Engineer: The target is a two-component system response regulator from an unclassified Bradyrhizobium, possibly just one domain of it. How does our starting nanobody sit on it?

Target: MPLVFVVDDDTDVIVSLRFLLETEGFSVRTFRSADSLLNAITMDGADCLMIDHRMPGMRGVDLAGLLRERDIDTPIILIAGHPDTSIPAKAAAAGIRHVLVKPACRGRLSGHIWDAISSDSRAFAR

Starting nanobody, numbered sequentially like the target: QVQLVESGGGLVQVGGSLRLSCVVSGSISNIDLIGWYRQAPGKRREMVADIVGNSLPYYAGSVKGRFTISRDNAKKTSYLQMNNVKPEDTGVYYCRLLNYNGYWGQGTQVTVSS

Backbone model:
Amino acid sequence: MPLVFVVDDDTDVIVSLRFLLETEGFSVRTFRSADSLLNAITMDGADCLMIDHRMPGMRGVDLAGLLRERDIDTPIILIAGHPDTSIPAKAAAAGIRHVLVKPACRGRLSGHIWDAISSDSRAFAR
Amino acid sequence: QVQLVESGGGLVQVGGSLRLSCVVSGSISNIDLIGWYRQAPGKRREMVADIVGNSLPYYAGSVKGRFTISRDNAKKTSYLQMNNVKPEDTGVYYCRLLNYNGYWGQGTQVTVSS
Repeated sequence: MPLVFVVDDDTDVIVSLRFLLETEGFSVRTFRSADSLLNAITMDGADCLMIDHRMPGMRGVDLAGLLRERDIDTPIILIAGHPDTSIPAKAAAAGIRHVLVKPACRGRLSGHIWDAISSDSRAFAR
Repeated sequence: QVQLVESGGGLVQVGGSLRLSCVVSGSISNIDLIGWYRQAPGKRREMVADIVGNSLPYYAGSVKGRFTISRDNAKKTSYLQMNNVKPEDTGVYYCRLLNYNGYWGQGTQVTVSS
């Protein structure tokens, strides 16, 4: 059962995403901050990361870049509330193949997670 | 608008110690998200250590147990204590604000001699 880490500072989003993903057969851990995610992924690892772009202190694309600089190759799905013209370039530099605009459909979300897990996106980040 | 200045580099013998400093100035309230990088000749720049918010410090495997990163938000200064240095530690050392794209210091050269 794949383990998905979800980071978003919005409690309602986390509750909805956790419920949806658990219903789709994923094991889910949730985090409200970049530093709590960084501690957990370093200690325990995960099969996929779902990162909200807008967070206090650190943007999701910057967190993704830091993960790659730390040699953490876990597949990443970035979730953005509104497209920003700079997001695609920064996401590509961090090896992110999946940038989803809110609100994400539940069926599409599961498919994106499986696609990210099955592809070798981590080799790109190096 | 924001400036980072590294200092403390120089020549150090294998097995020796050196302490680097990074002073941040300009329009910034804190250095909660600070990292150290290095670039050896002919190699790409690589992360050495960082501190992100309230997380434990991170260290690259090649320096873990030998280097210590710290920060002092009151002085907006980060330190990199380098102990038991090895020839592969030779390079230019940079500090960086992790939440501001493109804010790098100019670097300080560290040369480890046998």

Analyst: Its CDR2 meets the target's helical D35, L38 and R70, while CDR1 and CDR3 reach the loop at G57 and M58. The framework and CDR3 cover target L66 and E69. Every structure and outcome here is computed, not measured, and may be mistaken. This design is our first reference.

Engineer: In CDR2, N54 makes a backbone hydrogen bond to target D35, and S55 rests against it. Does the binder do better with N54Y and S55N?

Analyst: No, it is predicted to bind far worse, with no reliable pose. Two larger side chains may crowd this turn.

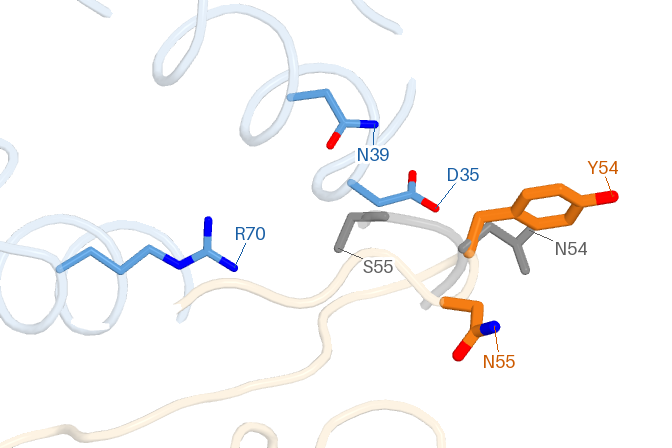
N54Y and S55N overlaid on the earlier pose near target D35, N39 and R70, with old side chains gray, new ones orange and target residues blue. In every panel, a dashed line is a polar contact in that particular model; the discussion ignores those that don't recur across predictions.

Engineer: CDR2's D50 forms a salt bridge with target R70. If built, would D50R beat the reference?

Analyst: Probably not; it should fall far short. No clear pose emerges, likely because two positive charges now face each other.

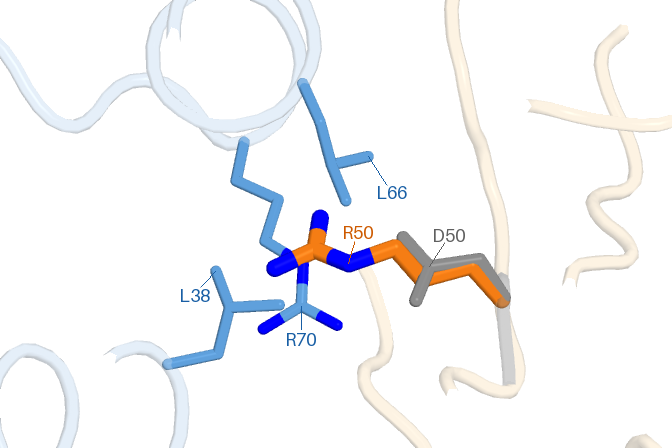
D50R overlaid on the earlier pose, with target L38, L66 and R70.

Engineer: CDR2's L56 grazes target N39, and CDR3's N99 hydrogen-bonds to target G57's backbone. With L56N and N99F, does the variant hold on as well?

Analyst: No, its predicted hold is far weaker, and its placement uncertain. Phenylalanine's side chain cannot hydrogen-bond, which may matter, but neither swap is isolated.

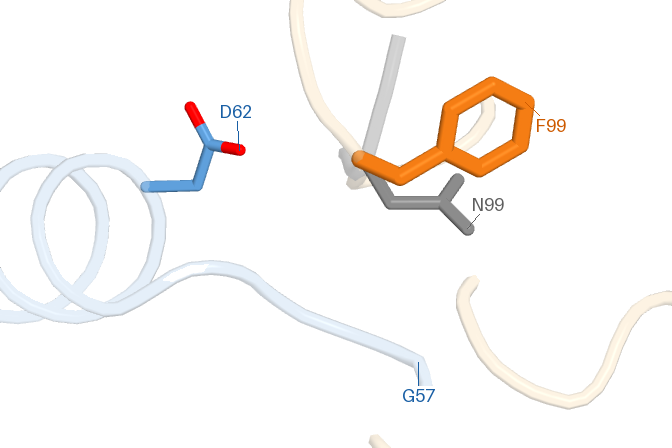
N99F with target G57 and D62.

Engineer: CDR2's G53 brushes target D35, which S55 also touches. Do G53S and S55G gain affinity?

Analyst: No, predicted affinity drops sharply, with no settled pose. Glycine permits unusual backbone angles, so moving it may reshape the turn.

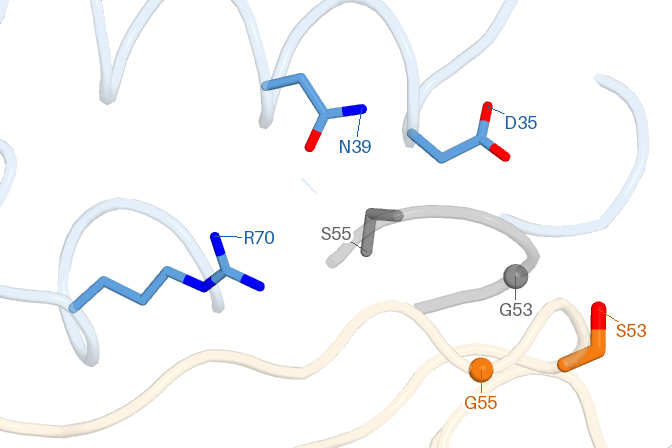
G53S and S55G overlaid on the earlier pose, with target D35, N39 and R70.

Engineer: CDR2's Y58 lies against target R70 and hydrogen-bonds to its backbone; L56 skims target N39. L56E with Y58N: tighter, looser or the same?

Analyst: Far looser, by prediction, and the pose is unresolved. Losing the ring against the arginine could be responsible, as could the added charge.

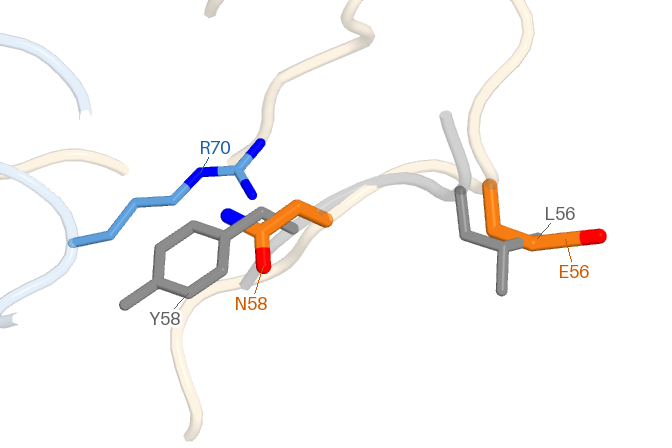
L56E and Y58N with target R70.

Engineer: CDR2's V52 touches target D35 and L38, and CDR3's L98 touches target L66. Is binding preserved with V52A and L98K?

Analyst: No, modelled binding is greatly reduced, without a dependable pose. Shrinking one hydrophobic residue and charging another probably leaves the target's leucines poorly covered.

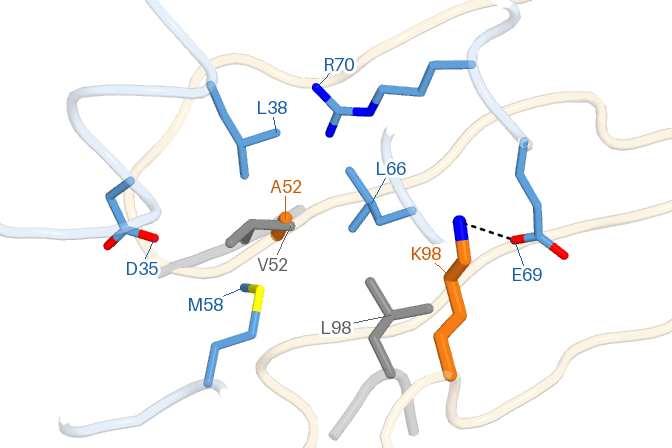
V52A and L98K with target D35, L38, M58 and L66.

Engineer: CDR3's N101 has only slight contact with target K90. Does N101E bind better?

Analyst: No, about the same is predicted, so the reference stays. The glutamate forms a salt bridge with target K90 but sits near target D62, so attraction and repulsion may cancel.

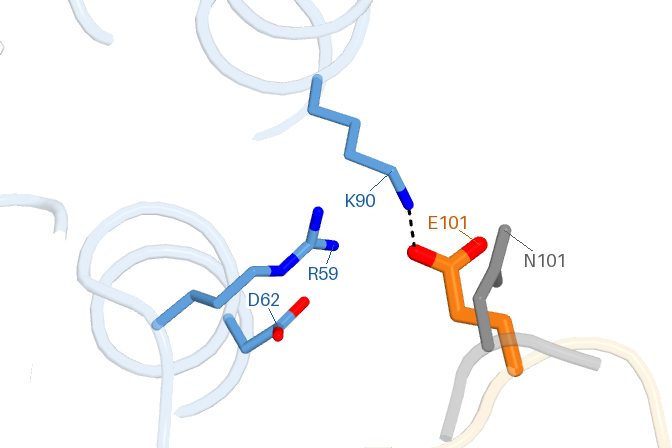
N101E with target R59, D62 and K90.

Engineer: CDR1's L33 leans on target M58. Would an L33I variant beat the reference?

Analyst: Probably not; it is expected to fall short. I33 meets target D62 and L66 instead, while framework Y37 and M47 lose their packing against target E69 and L66, respectively. Branching nearer the backbone may shift how the binder sits.

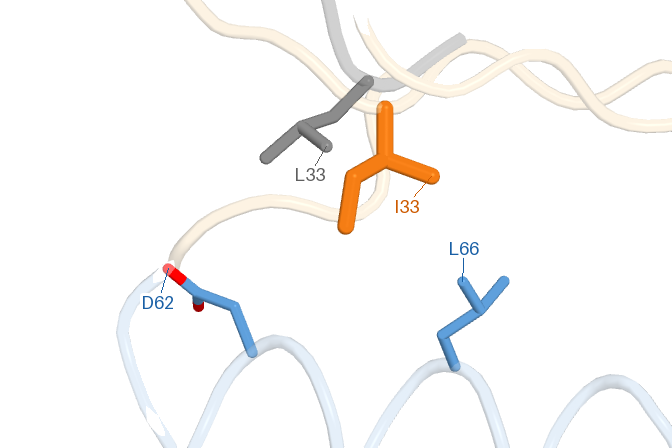
L33I with target D62 and L66, the old binder overlaid on the new pose.

Engineer: Binder S55 touches target D35, and L98 touches target L66. Does the variant with S55T and L98F hold on as well?

Analyst: No, far less well in the prediction, with no convincing pose. Either the extra methyl or the rigid ring might fit badly.

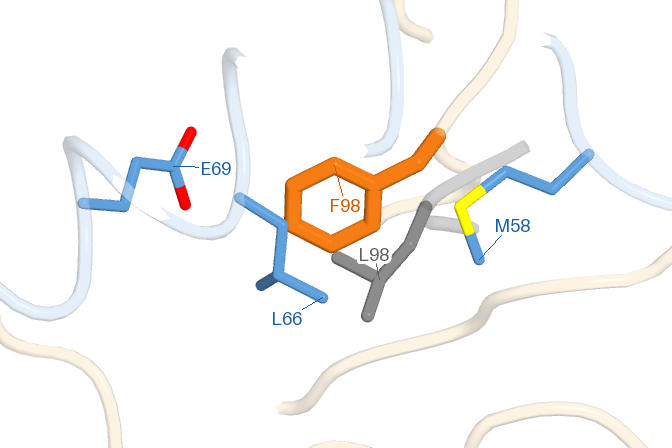
L98F with target M58, L66 and E69.

Engineer: Binder D50 and Y58 both engage target R70. Do D50E and Y58W raise affinity?

Analyst: No, computed affinity falls steeply, and the pose is unclear. Charge and aromatic character survive, so the larger side chains may be the problem.

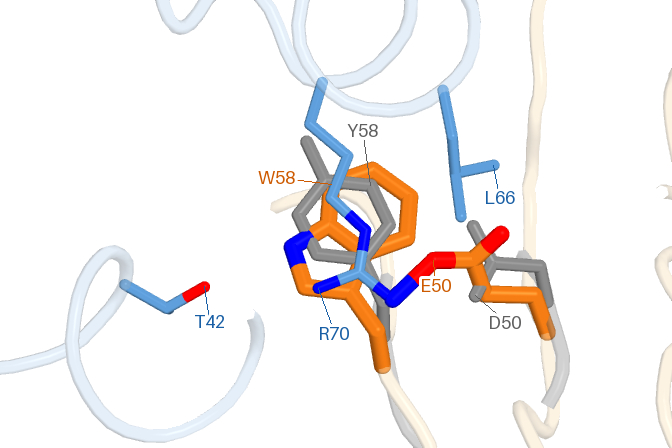
D50E and Y58W with target T42, L66 and R70.

Engineer: What about L98Q alone, replacing the leucine against target L66: tighter, looser or the same?

Analyst: Looser, as modelled. The glutamine only brushes target M58, D62, L66 and E69. A polar amide probably suits this partly oily patch less than leucine does.

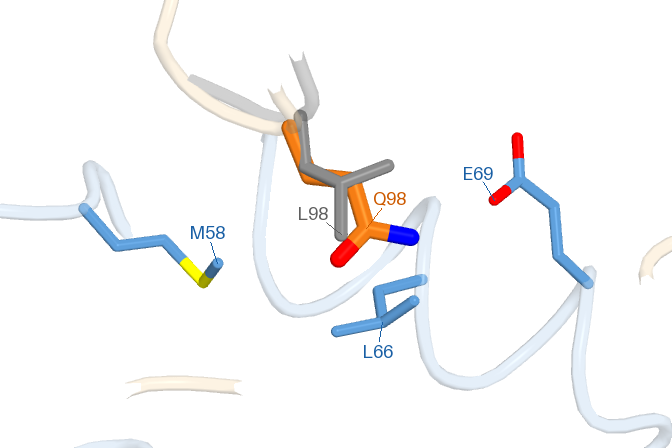
L98Q with target M58, L66 and E69.

Engineer: Binder V52 touches target D35 and L38, and G53 grazes that aspartate. Is binding preserved with V52W and G53Y?

Analyst: No, predicted binding is much reduced, with no trustworthy placement. Two adjacent large rings may be too much, or the turn may need its glycine.

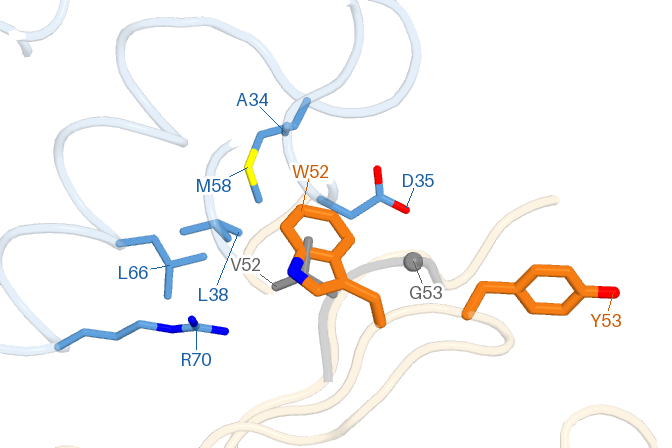
V52W and G53Y overlaid on the earlier pose, with target A34, D35, L38 and M58.

Engineer: Binder D50 pairs with target R70, and S55 contacts target D35. Is binding better with D50N and S55I?

Analyst: No, it is computed to be far worse, and no pose stands out. Neutralizing D50 removes the salt bridge, though isoleucine beside an acid could also hurt.

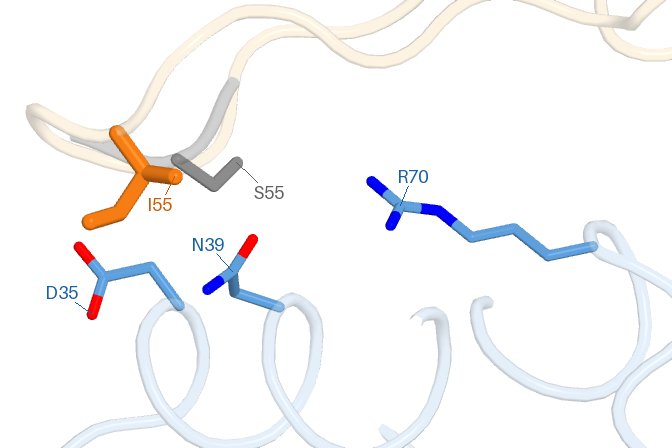
S55I with target D35, N39 and R70.

Engineer: CDR3's R96 forms a salt bridge with target E69, and N54 has its backbone bond to target D35. Would N54Q with R96E beat the reference?

Analyst: Probably not; it should trail badly, and the pose is indeterminate. The charge reversal plausibly repels target E69, though N54Q may contribute.

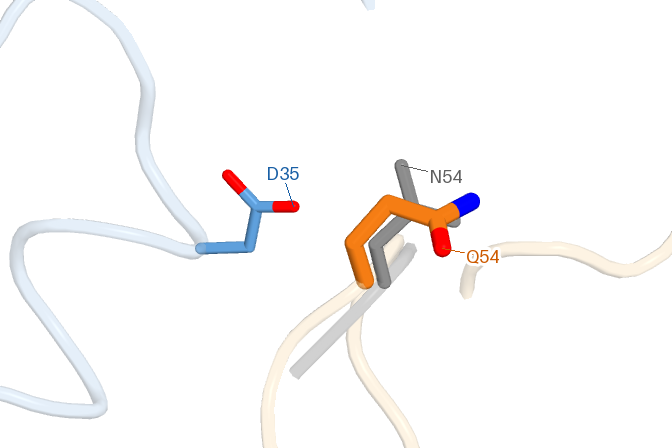
N54Q with target D35.

Engineer: Binder L33 rests on target M58, and Y58 touches and hydrogen-bonds to target R70. With L33F and Y58F, does it hold on as well?

Analyst: Yes, and it is predicted to hold better, making this the reference. F33 covers target G57 and M58, and binder N99 gains contact with that methionine. F58 loses the hydrogen bond but stays against target R70. Broader loop coverage may help, though the swaps share the credit.

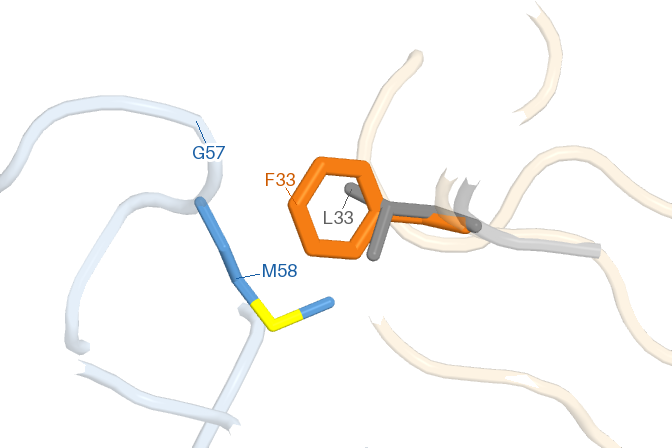
L33F with target G57 and M58.

Engineer: Binder L98 touches target L66, while N99 bonds to target G57's backbone and touches target M58. Do L98I and N99Y gain affinity?

Analyst: No, modelled affinity drops a long way, leaving no firm pose. Both variants with a ring at 99 fare badly, but each carries another swap.

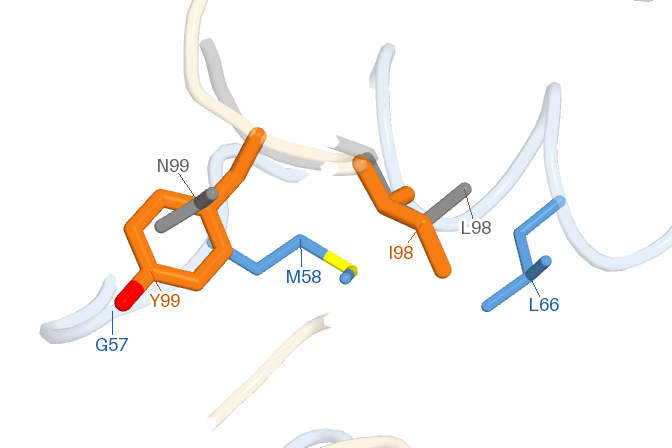
L98I and N99Y with target G57, M58 and L66.

Engineer: Binder F58 lies against target R70, and R96 pairs with target E69. What is the verdict on F58W with R96L?

Analyst: Much looser is the prediction, with the placement in doubt. Leucine cannot keep the salt bridge, and tryptophan may be oversized.

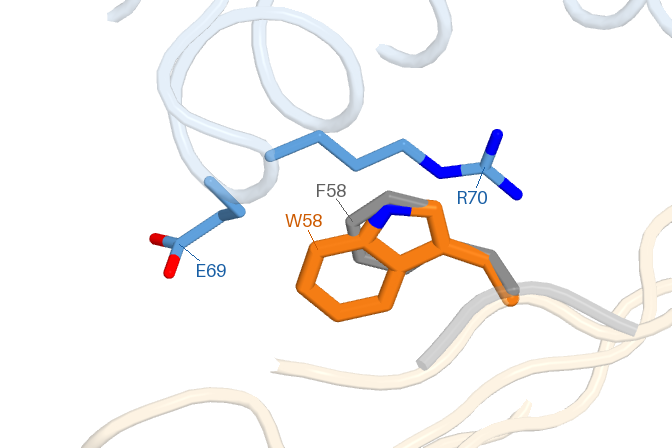
F58W with target E69 and R70.

Engineer: Binder L56 grazes target N39, and CDR3's G102 has no steady target contact. Is binding preserved with L56N and G102S?

Analyst: Preserved and improved, by prediction, so both swaps join the reference. N56 makes a backbone hydrogen bond to target N39, while S102 still has no steady contact; either might help. This suggests N99F was the trouble in the earlier L56N variant.

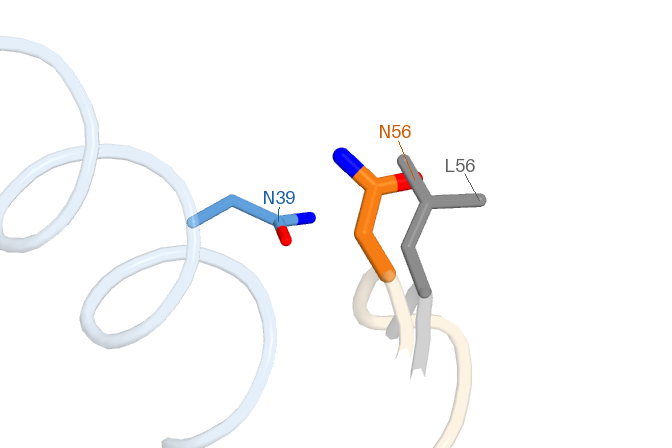
L56N with target N39.

Engineer: Binder V52 sits against target D35 and L38. Does V52F bind better?

Analyst: Yes, it is predicted to, and becomes the reference. The ring keeps both contacts and adds target A34, M58 and L66, probably filling a largely hydrophobic hollow. Binder S55 shifts from target D35 to N39, and Y100 reaches target M58. Meanwhile F33 leaves that methionine, and N56 loses its hydrogen bond.

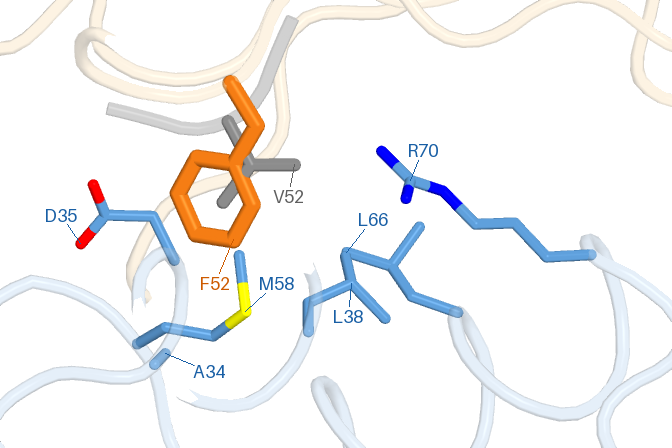
V52F with target A34, D35, L38, M58 and L66.

Engineer: Which design is best overall?

Analyst: This one, carrying L33F, V52F, L56N, Y58F and G102S. It is predicted to bind far better than the start, with moderate confidence in the interface.

Final sequence: QVQLVESGGGLVQVGGSLRLSCVVSGSISNIDFIGWYRQAPGKRREMVADIFGNSNPFYAGSVKGRFTISRDNAKKTSYLQMNNVKPEDTGVYYCRLLNYNSYWGQGTQVTVSS

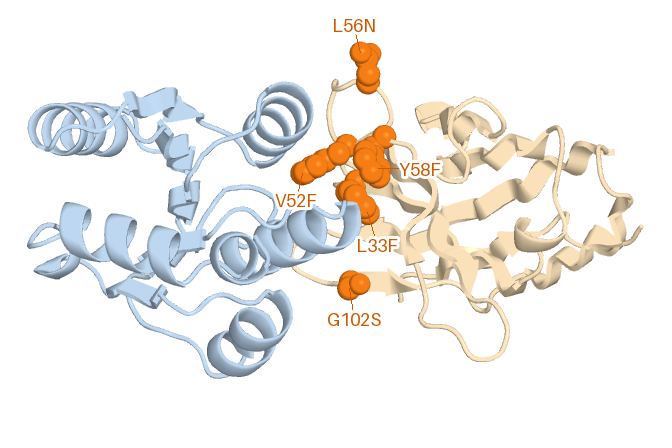
The final complex, with the target pale blue, the binder pale orange and the changed side chains as orange spheres.

Engineer: So what does this target want from a binder?

Analyst: The predictions favor a hydrophobic core with matched charges beside it. Binder F52 spans target L38, M58 and L66, supported by L98 and by F33, now against that same L66. Binder D50 pairs with target R70, flanked by F58 and M47, while R96 and Y37 hold target E69. Binder Y100 hydrogen-bonds to the backbone of target M55 and G57.

On the binder, they disfavor reversing the charge at 50, a polar residue at 98 and isoleucine at 33. Paired swaps also caution, less conclusively, against losing R96, tryptophan at 52 or 58, rings at 99, and altering the turn from 53 to 55. Watch for acids facing acids, too: binder D32 remains close to target D35.